Q: What is the target, and where is its binding site?

A: It is an allophanate hydrolase C-terminal domain-containing protein, possibly just one domain of it. The site is a patch of loops and helices, and the binder is a 112-residue nanobody. The structures and outcomes that follow are all model predictions, with no experiment to confirm them.

Q: The target sequence is: MFQLAVAGAHLTGLPLNYQLTELGAKLVKTVRTAPVYKMYSLGPKPALIRQPEGTPGGSLELELWEMPIEKVGFFLRDGVKEPLGIGDVLLEEGSVVKGFIGEAYAVAAAPDITHHGGWRAYLAASQK

The starting nanobody is: EVQLVESGGGLVQAGGSLRLSCVASGITISSDILAWYRQPPGNERDWVATIDDTGGYYADSVKGRFTVSRDNAKNTLYLQMNSLEPEDTATYYCWDHENVIWGQGTLVTVSS

In silico complex, binder last:
Amino acid sequence: MFQLAVAGAHLTGLPLNYQLTELGAKLVKTVRTAPVYKMYSLGPKPALIRQPEGTPGGSLELELWEMPIEKVGFFLRDGVKEPLGIGDVLLEEGSVVKGFIGEAYAVAAAPDITHHGGWRAYLAASQK
Amino acid sequence: EVQLVESGGGLVQAGGSLRLSCVASGITISSDILAWYRQPPGNERDWVATIDDTGGYYADSVKGRFTVSRDNAKNTLYLQMNSLEPEDTATYYCWDHENVIWGQGTLVTVSS
């Protein structure tokens, strides 16, 4: 089994969650990042950016999923698109998991949404 | 102007059927990931179905009863709803993931 942290459109109840469940992925639990990240809105999805050491960040809500390791290549092909990639994400309890991270160039003009604490909370606050 | 416009809602008896339409203007939706959501009275908006280039995908509560499809020539997304139940009562919204836009919604009321 391969564990993956998701931050945006793949969260439970959001439009791309089926890309996980159709590969046999199962929700493990809700987790949060260590307080060293910023989150930006790219429109349809967030970008999670680890901050330099000593620079303030926030703790962002994620979901931890597990999938059959033989299915990971299909998920990378179909579910991970520029300007996002998969890298190491530090969790608040000190462990490291693979998760969605953003390219630095993509957030230069993007709104900083870190203070909402996660994508789901941001979407809820944006409904008007 | 870019917009999505839903239609086809109305009052229907339990066990009945409706077909919802979502017409896009100002954009071409033929290769987009498109979805239907619904918002029951007094509740949050729930995912119903998604269509991509490989097919349709459904929430468990509607699987087997609802079918999502699209007609690229008409730039239109459809939701065929069969065997409707009172708990299907909601305002139904279409969503274009690529362009990050919602339609304005169409009300479906299912009476017992």

Which residues meet?

A: Numbering runs sequentially along each chain, without an antibody scheme. The target's Pro15 and Leu16 sit in a loop, Tyr18 and Glu22 in a helix, and Gly43 and Pro44 in another loop. The binder's framework Tyr37 and CDR3 Trp95 rest on Pro15, while Ile33 in CDR1 meets Leu16. Thr50, Asp52 and Tyr57 in CDR2 gather around Tyr18, and His97 and Val100 in CDR3 reach Pro44. Each step mutates the working design, the best so far, and is compared with it.

Q: What happens with T50L and Y57I?

A: The variant ranks far lower. The binder's Thr50 hydrogen-bonds to the backbone of target Pro15, and Tyr57 lies against target Tyr18 and Glu22. Leucine and isoleucine offer neither hydroxyl nor ring, but the variant has no reliable pose, and neither mutation can be singled out.

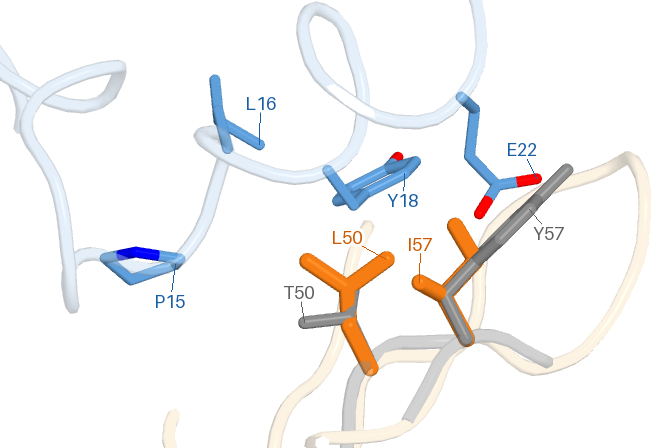
T50L and Y57I laid onto the earlier pose near target Pro15, Leu16, Tyr18 and Glu22, with old side chains gray, new ones orange and target residues blue. Dashes in these pictures mark polar contacts in a single prediction; the discussion ignores those that don't recur across predictions.

Q: What about H97W, in CDR3?

A: Computed binding goes down. The binder's His97 touches target Leu16 and Pro44. Tryptophan's double ring may be too bulky there, though the variant's placement is too uncertain to show a clash.

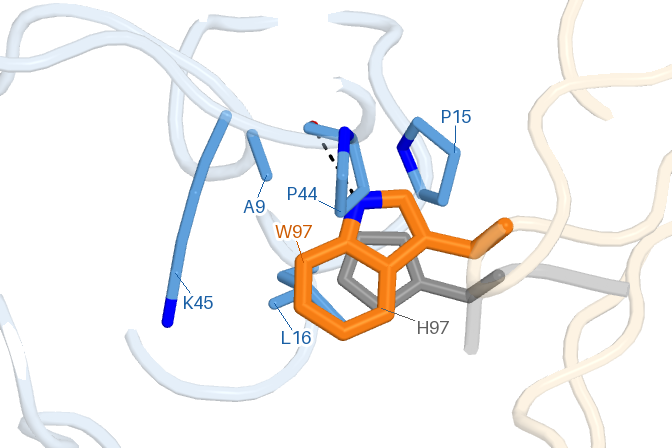
H97W with target Ala9, Pro15, Leu16, Pro44 and Lys45.

Q: And Y57P?

A: It ranks much lower, with no dependable pose. Proline removes the ring that meets target Tyr18 and Glu22 and also constrains the CDR2 backbone. Either could matter.

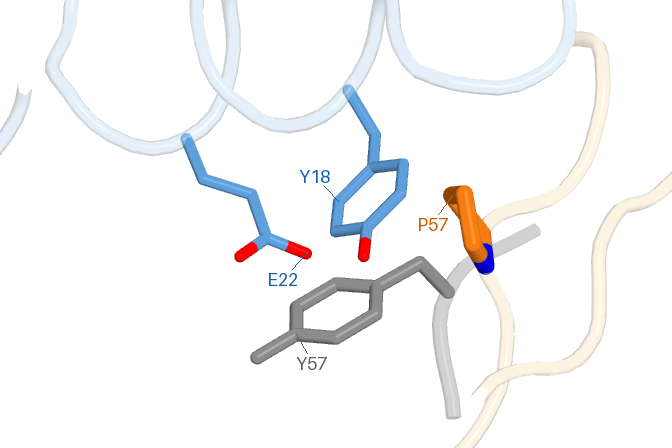
Y57P with target Tyr18 and Glu22.

Q: How do I33T and V100P fare together?

A: The pair ranks lower. The binder's Ile33 covers target Leu16, and Val100 sits on target Gly43 and Pro44. Threonine is smaller and more polar than isoleucine, and proline may distort CDR3, but the unresolved pose leaves the cause open.

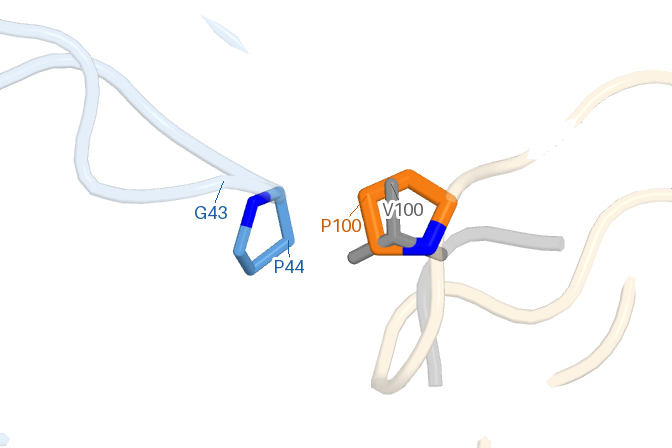
V100P with target Gly43 and Pro44.

Q: What do I33M and Y57F do?

A: Computed binding drops sharply. Both look mild: methionine keeps a nonpolar chain for target Leu16, and phenylalanine keeps a ring for target Tyr18, shedding only a hydroxyl. Yet no convincing pose emerges, and the two effects cannot be separated.

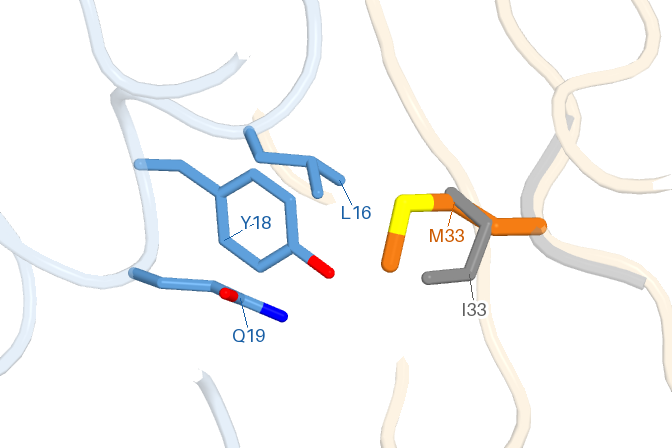
I33M laid onto the earlier pose, with target Leu16, Tyr18 and Gln19.

Q: What comes of H97F?

A: It ranks higher and becomes the working design. The binder's Phe97 keeps histidine's contacts with target Leu16 and Pro44 and adds Ala9 and Pro15. All four are nonpolar, so a single hydrophobic ring plausibly suits them better than polar histidine or larger tryptophan. The gain comes even though the binder's Tyr37 loses its contact with Pro15, and Thr50 its hydrogen bond there.

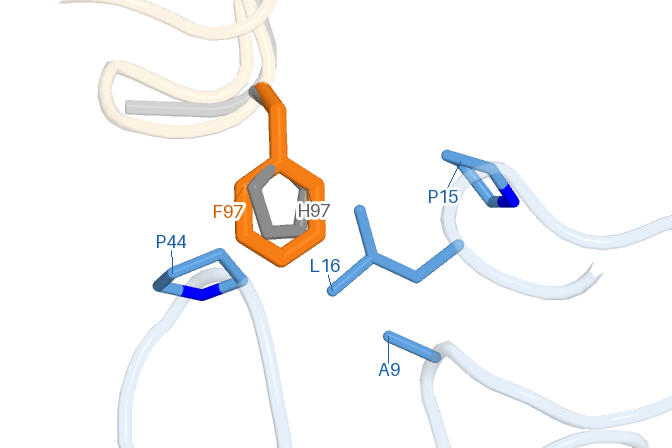
H97F with target Ala9, Pro15, Leu16 and Pro44.

Q: How does Y57M compare?

A: This one ranks far lower and cannot be placed with confidence. A flexible methionine may be a poor substitute for a flat ring against target Tyr18 and Glu22.

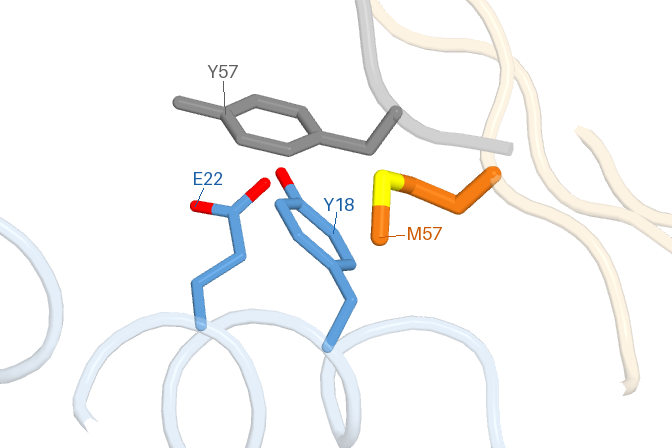
Y57M with target Tyr18 and Glu22.

Q: What about D52P with Y57H?

A: Computed binding goes up, and both mutations are carried forward. The binder's Asp52 packed against target Tyr18 and hydrogen-bonded to it, whereas Pro52 only grazes it. His57 keeps tyrosine's contacts with Tyr18 and Glu22 and adds a hydrogen bond to Glu22, whose carboxylate is a natural partner for a histidine NH. The binder's Tyr37 and Thr50 also regain their interactions with target Pro15. This step alone cannot divide the credit.

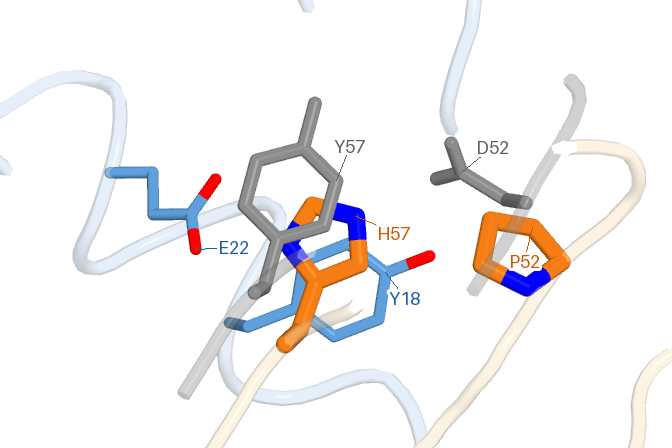
Y57H and D52P with target Tyr18 and Glu22.

Q: What does T50A do?

A: The design ranks much lower. The binder's Thr50 hydrogen-bonds to the target's Pro15 backbone and leans on Tyr18, while alanine scarcely reaches either. Packing probably matters as well as the hydroxyl, since H97F ranked higher despite losing that bond.

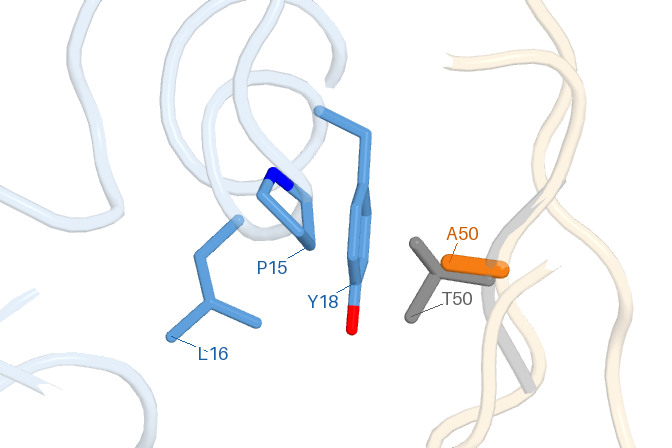
T50A with target Pro15, Leu16 and Tyr18.

Q: And F97R?

A: Computed binding falls steeply, and the pose is uncertain. In the working design, Phe97 sits among target Ala9, Leu16 and Pro44. Arginine's positive charge is probably unwelcome in such nonpolar surroundings.

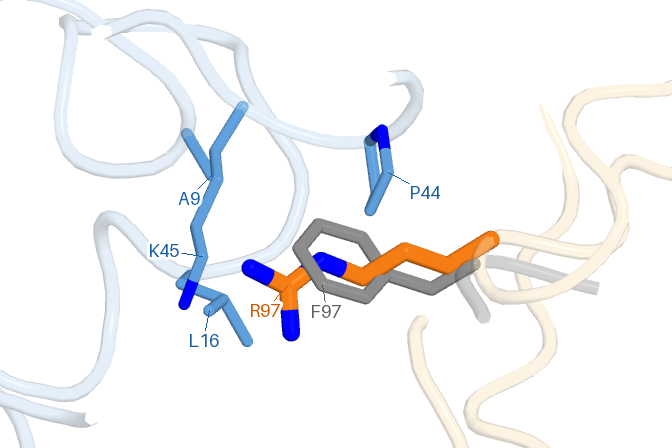
F97R with target Ala9, Leu16, Pro44 and Lys45.

Q: What happens with H57L and V100Y?

A: Together they rank far lower. Leucine cannot make His57's hydrogen bond to target Glu22, and tyrosine adds considerable bulk where Val100 meets target Gly43 and Pro44. With no trustworthy pose, either or both could be responsible.

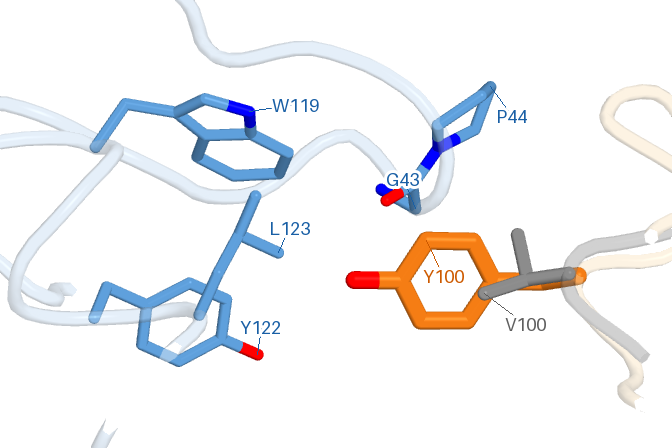
V100Y laid onto the earlier pose, with target Gly43, Pro44, Trp119, Tyr122 and Leu123.

Q: What about H57Y, which restores the starting residue?

A: It ranks far lower. Tyrosine still contacts target Tyr18 and Glu22, even hydrogen-bonding to Glu22, and the binder's Pro52 now rests on Tyr18. The contacts do not explain the drop. The comparison does show that, with Pro52 present, the predictions prefer histidine at 57.

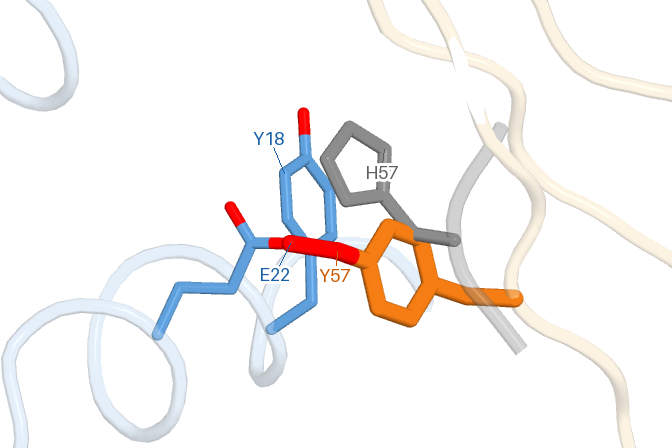
H57Y with target Tyr18 and Glu22.

Q: How does F97K fare?

A: Computed binding goes down a long way. Lysine still touches target Leu16 and Pro44 but loses Ala9, and the binder's His57 stops packing against target Glu22. As with arginine, a flexible, charged chain seems ill suited to this hydrophobic spot.

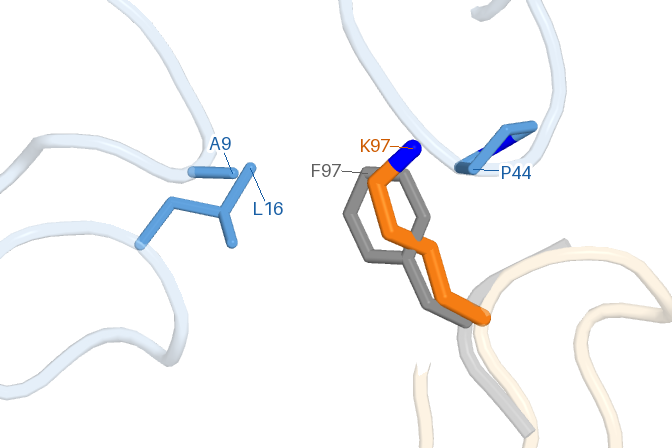
F97K with target Ala9, Leu16 and Pro44.

Q: And H57R with E98I?

A: The variant ranks much lower. Arginine could in principle pair with target Glu22, but it is longer than histidine and has no ring. The binder's Glu98, in CDR3, only brushes target Pro44, and isoleucine removes its charge. No reliable pose shows what either new residue does.

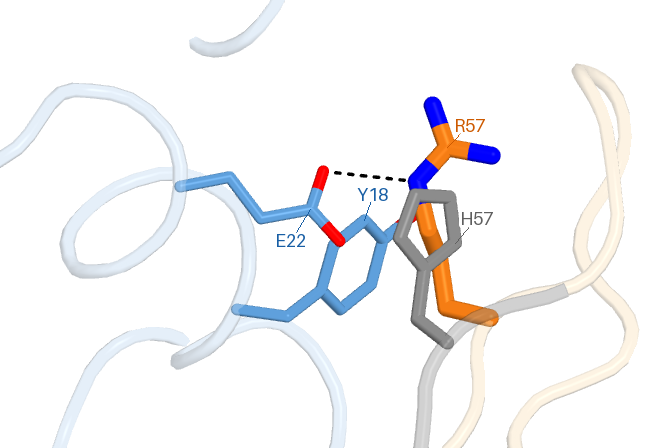
H57R with target Tyr18 and Glu22.

Q: What do F97K and V100L give?

A: They give a large fall in computed binding, and an unsettled pose. Lysine replaces the ring near target Ala9, Leu16 and Pro44, while leucine lengthens the side chain beside Gly43 and Pro44. F97K already ranks far lower alone, so this says little about V100L.

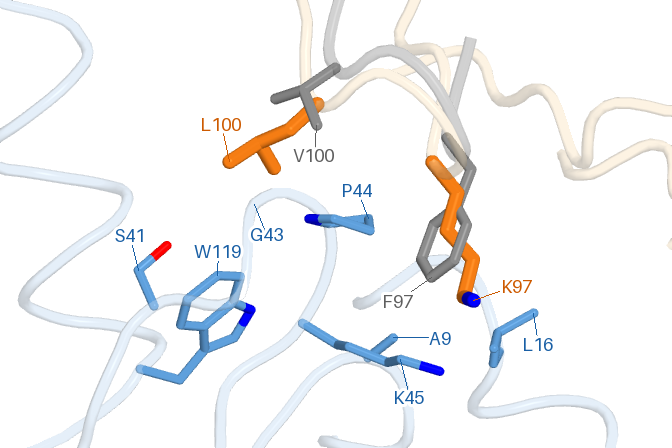
F97K and V100L with target Ala9, Leu16, Ser41, Gly43, Pro44, Lys45 and Trp119.

Q: What about W95V?

A: It ranks far lower, and the nanobody shifts. The binder's Trp95 lay against target Pro15, whereas Val95 touches Pro44. The binder's Ile33 leaves target Leu16, and His57 no longer packs against Glu22. New contacts form, from binder Glu44 to target Ala124 and binder Trp47 to target Leu14, plus a salt bridge from binder Glu98 to target Lys81, but they do not compensate. Aromatic rings stack well on proline, so Trp95 may anchor the pose.

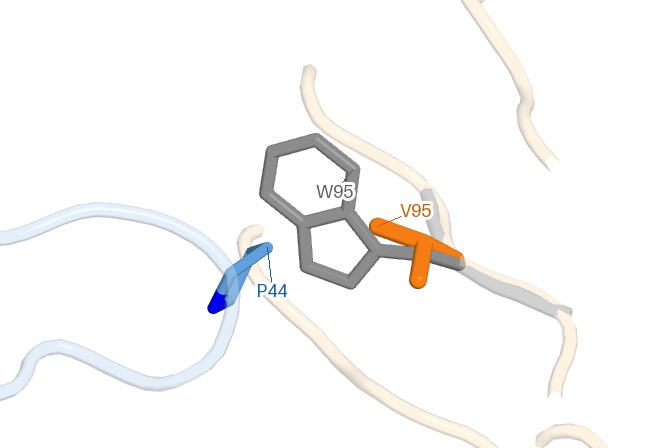
W95V with target Pro44, the old binder laid onto the new pose.

Q: What does V100L do on its own?

A: Computed binding goes up sharply, and this becomes the working design. The binder's Val100 sat on target Gly43 and Pro44, but the longer leucine reaches Leu123 in a target helix instead. The binder's Ala35 and Thr50 gain packing against target Pro15, while Phe97 loses Leu16. The leucine pairing and the closer fit around Pro15 plausibly explain the gain, which the accompanying F97K apparently masked earlier.

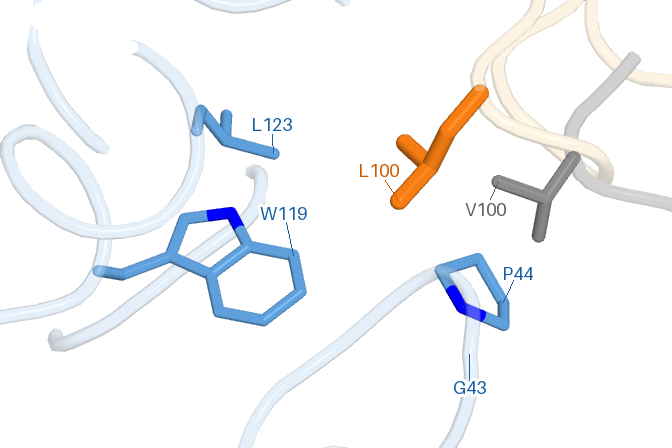
V100L with target Gly43, Pro44, Trp119 and Leu123.

Q: And H57Y with Leu100 in place?

A: The result ranks much lower. Tyrosine keeps the contacts with target Tyr18 and Glu22, hydrogen bond included, but the pose moves. The binder's Ile33 loses target Leu16, Ala35 loses Pro15, and Tyr37 loses a hydrogen bond to the Gly13 backbone. Binder Glu44, Asp46 and Trp47 instead gain contacts with target Ser126, Gln127 and Leu14, respectively. Perhaps the longer ring reaches Glu22 at a cost to the fit elsewhere, though the earlier H57Y showed no such shift.

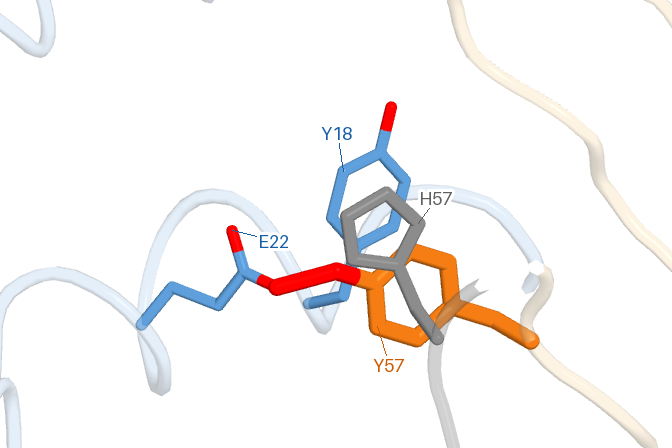
H57Y with target Tyr18 and Glu22.

Q: Which design is best overall?

A: The one carrying D52P, Y57H, H97F and V100L. It ranks far higher than the start, and its interface is predicted with confidence.

Its sequence is: EVQLVESGGGLVQAGGSLRLSCVASGITISSDILAWYRQPPGNERDWVATIPDTGGHYADSVKGRFTVSRDNAKNTLYLQMNSLEPEDTATYYCWDFENLIWGQGTLVTVSS

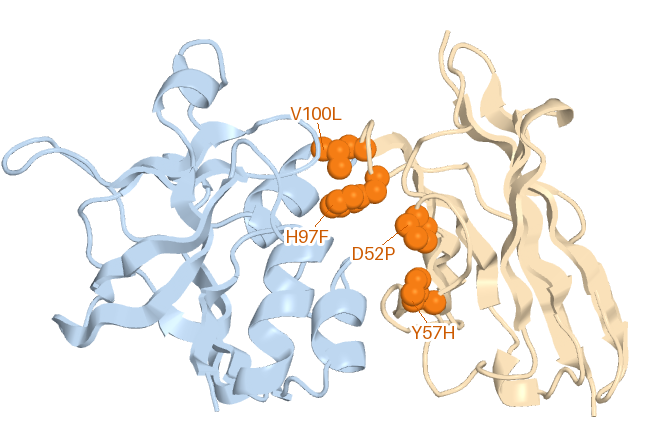
The whole final complex, target pale blue and binder pale orange, with side chains that differ from the start as orange spheres.

Q: What does this target want from a binder?

A: The predictions favor nonpolar cover for the target's Pro15 loop. The binder's Trp95 lies on Leu14 and Pro15, Ala35 on Pro15, and Ile33 on Leu16. Position 97 does best with a single hydrophobic ring, phenylalanine, among target Ala9, Pro15 and Pro44. Position 100 favors leucine, which reaches target Leu123.

Around that core, they favor well-placed polar groups. The binder's Thr50 hydrogen-bonds to the Pro15 backbone and packs on Tyr18, which Trp47 also touches, while Tyr37 bonds to the Gly13 backbone. At 57, a compact histidine meets target Tyr18 and hydrogen-bonds to Glu22. Pro52 accompanies it, but its own contribution is never isolated.

The predictions argue against positive charge or tryptophan at 97, shrinking Thr50 or Trp95, and proline or methionine at 57. Once Pro52 and His57 are in place, they also disfavor a return to tyrosine, even though it makes the same contacts as histidine.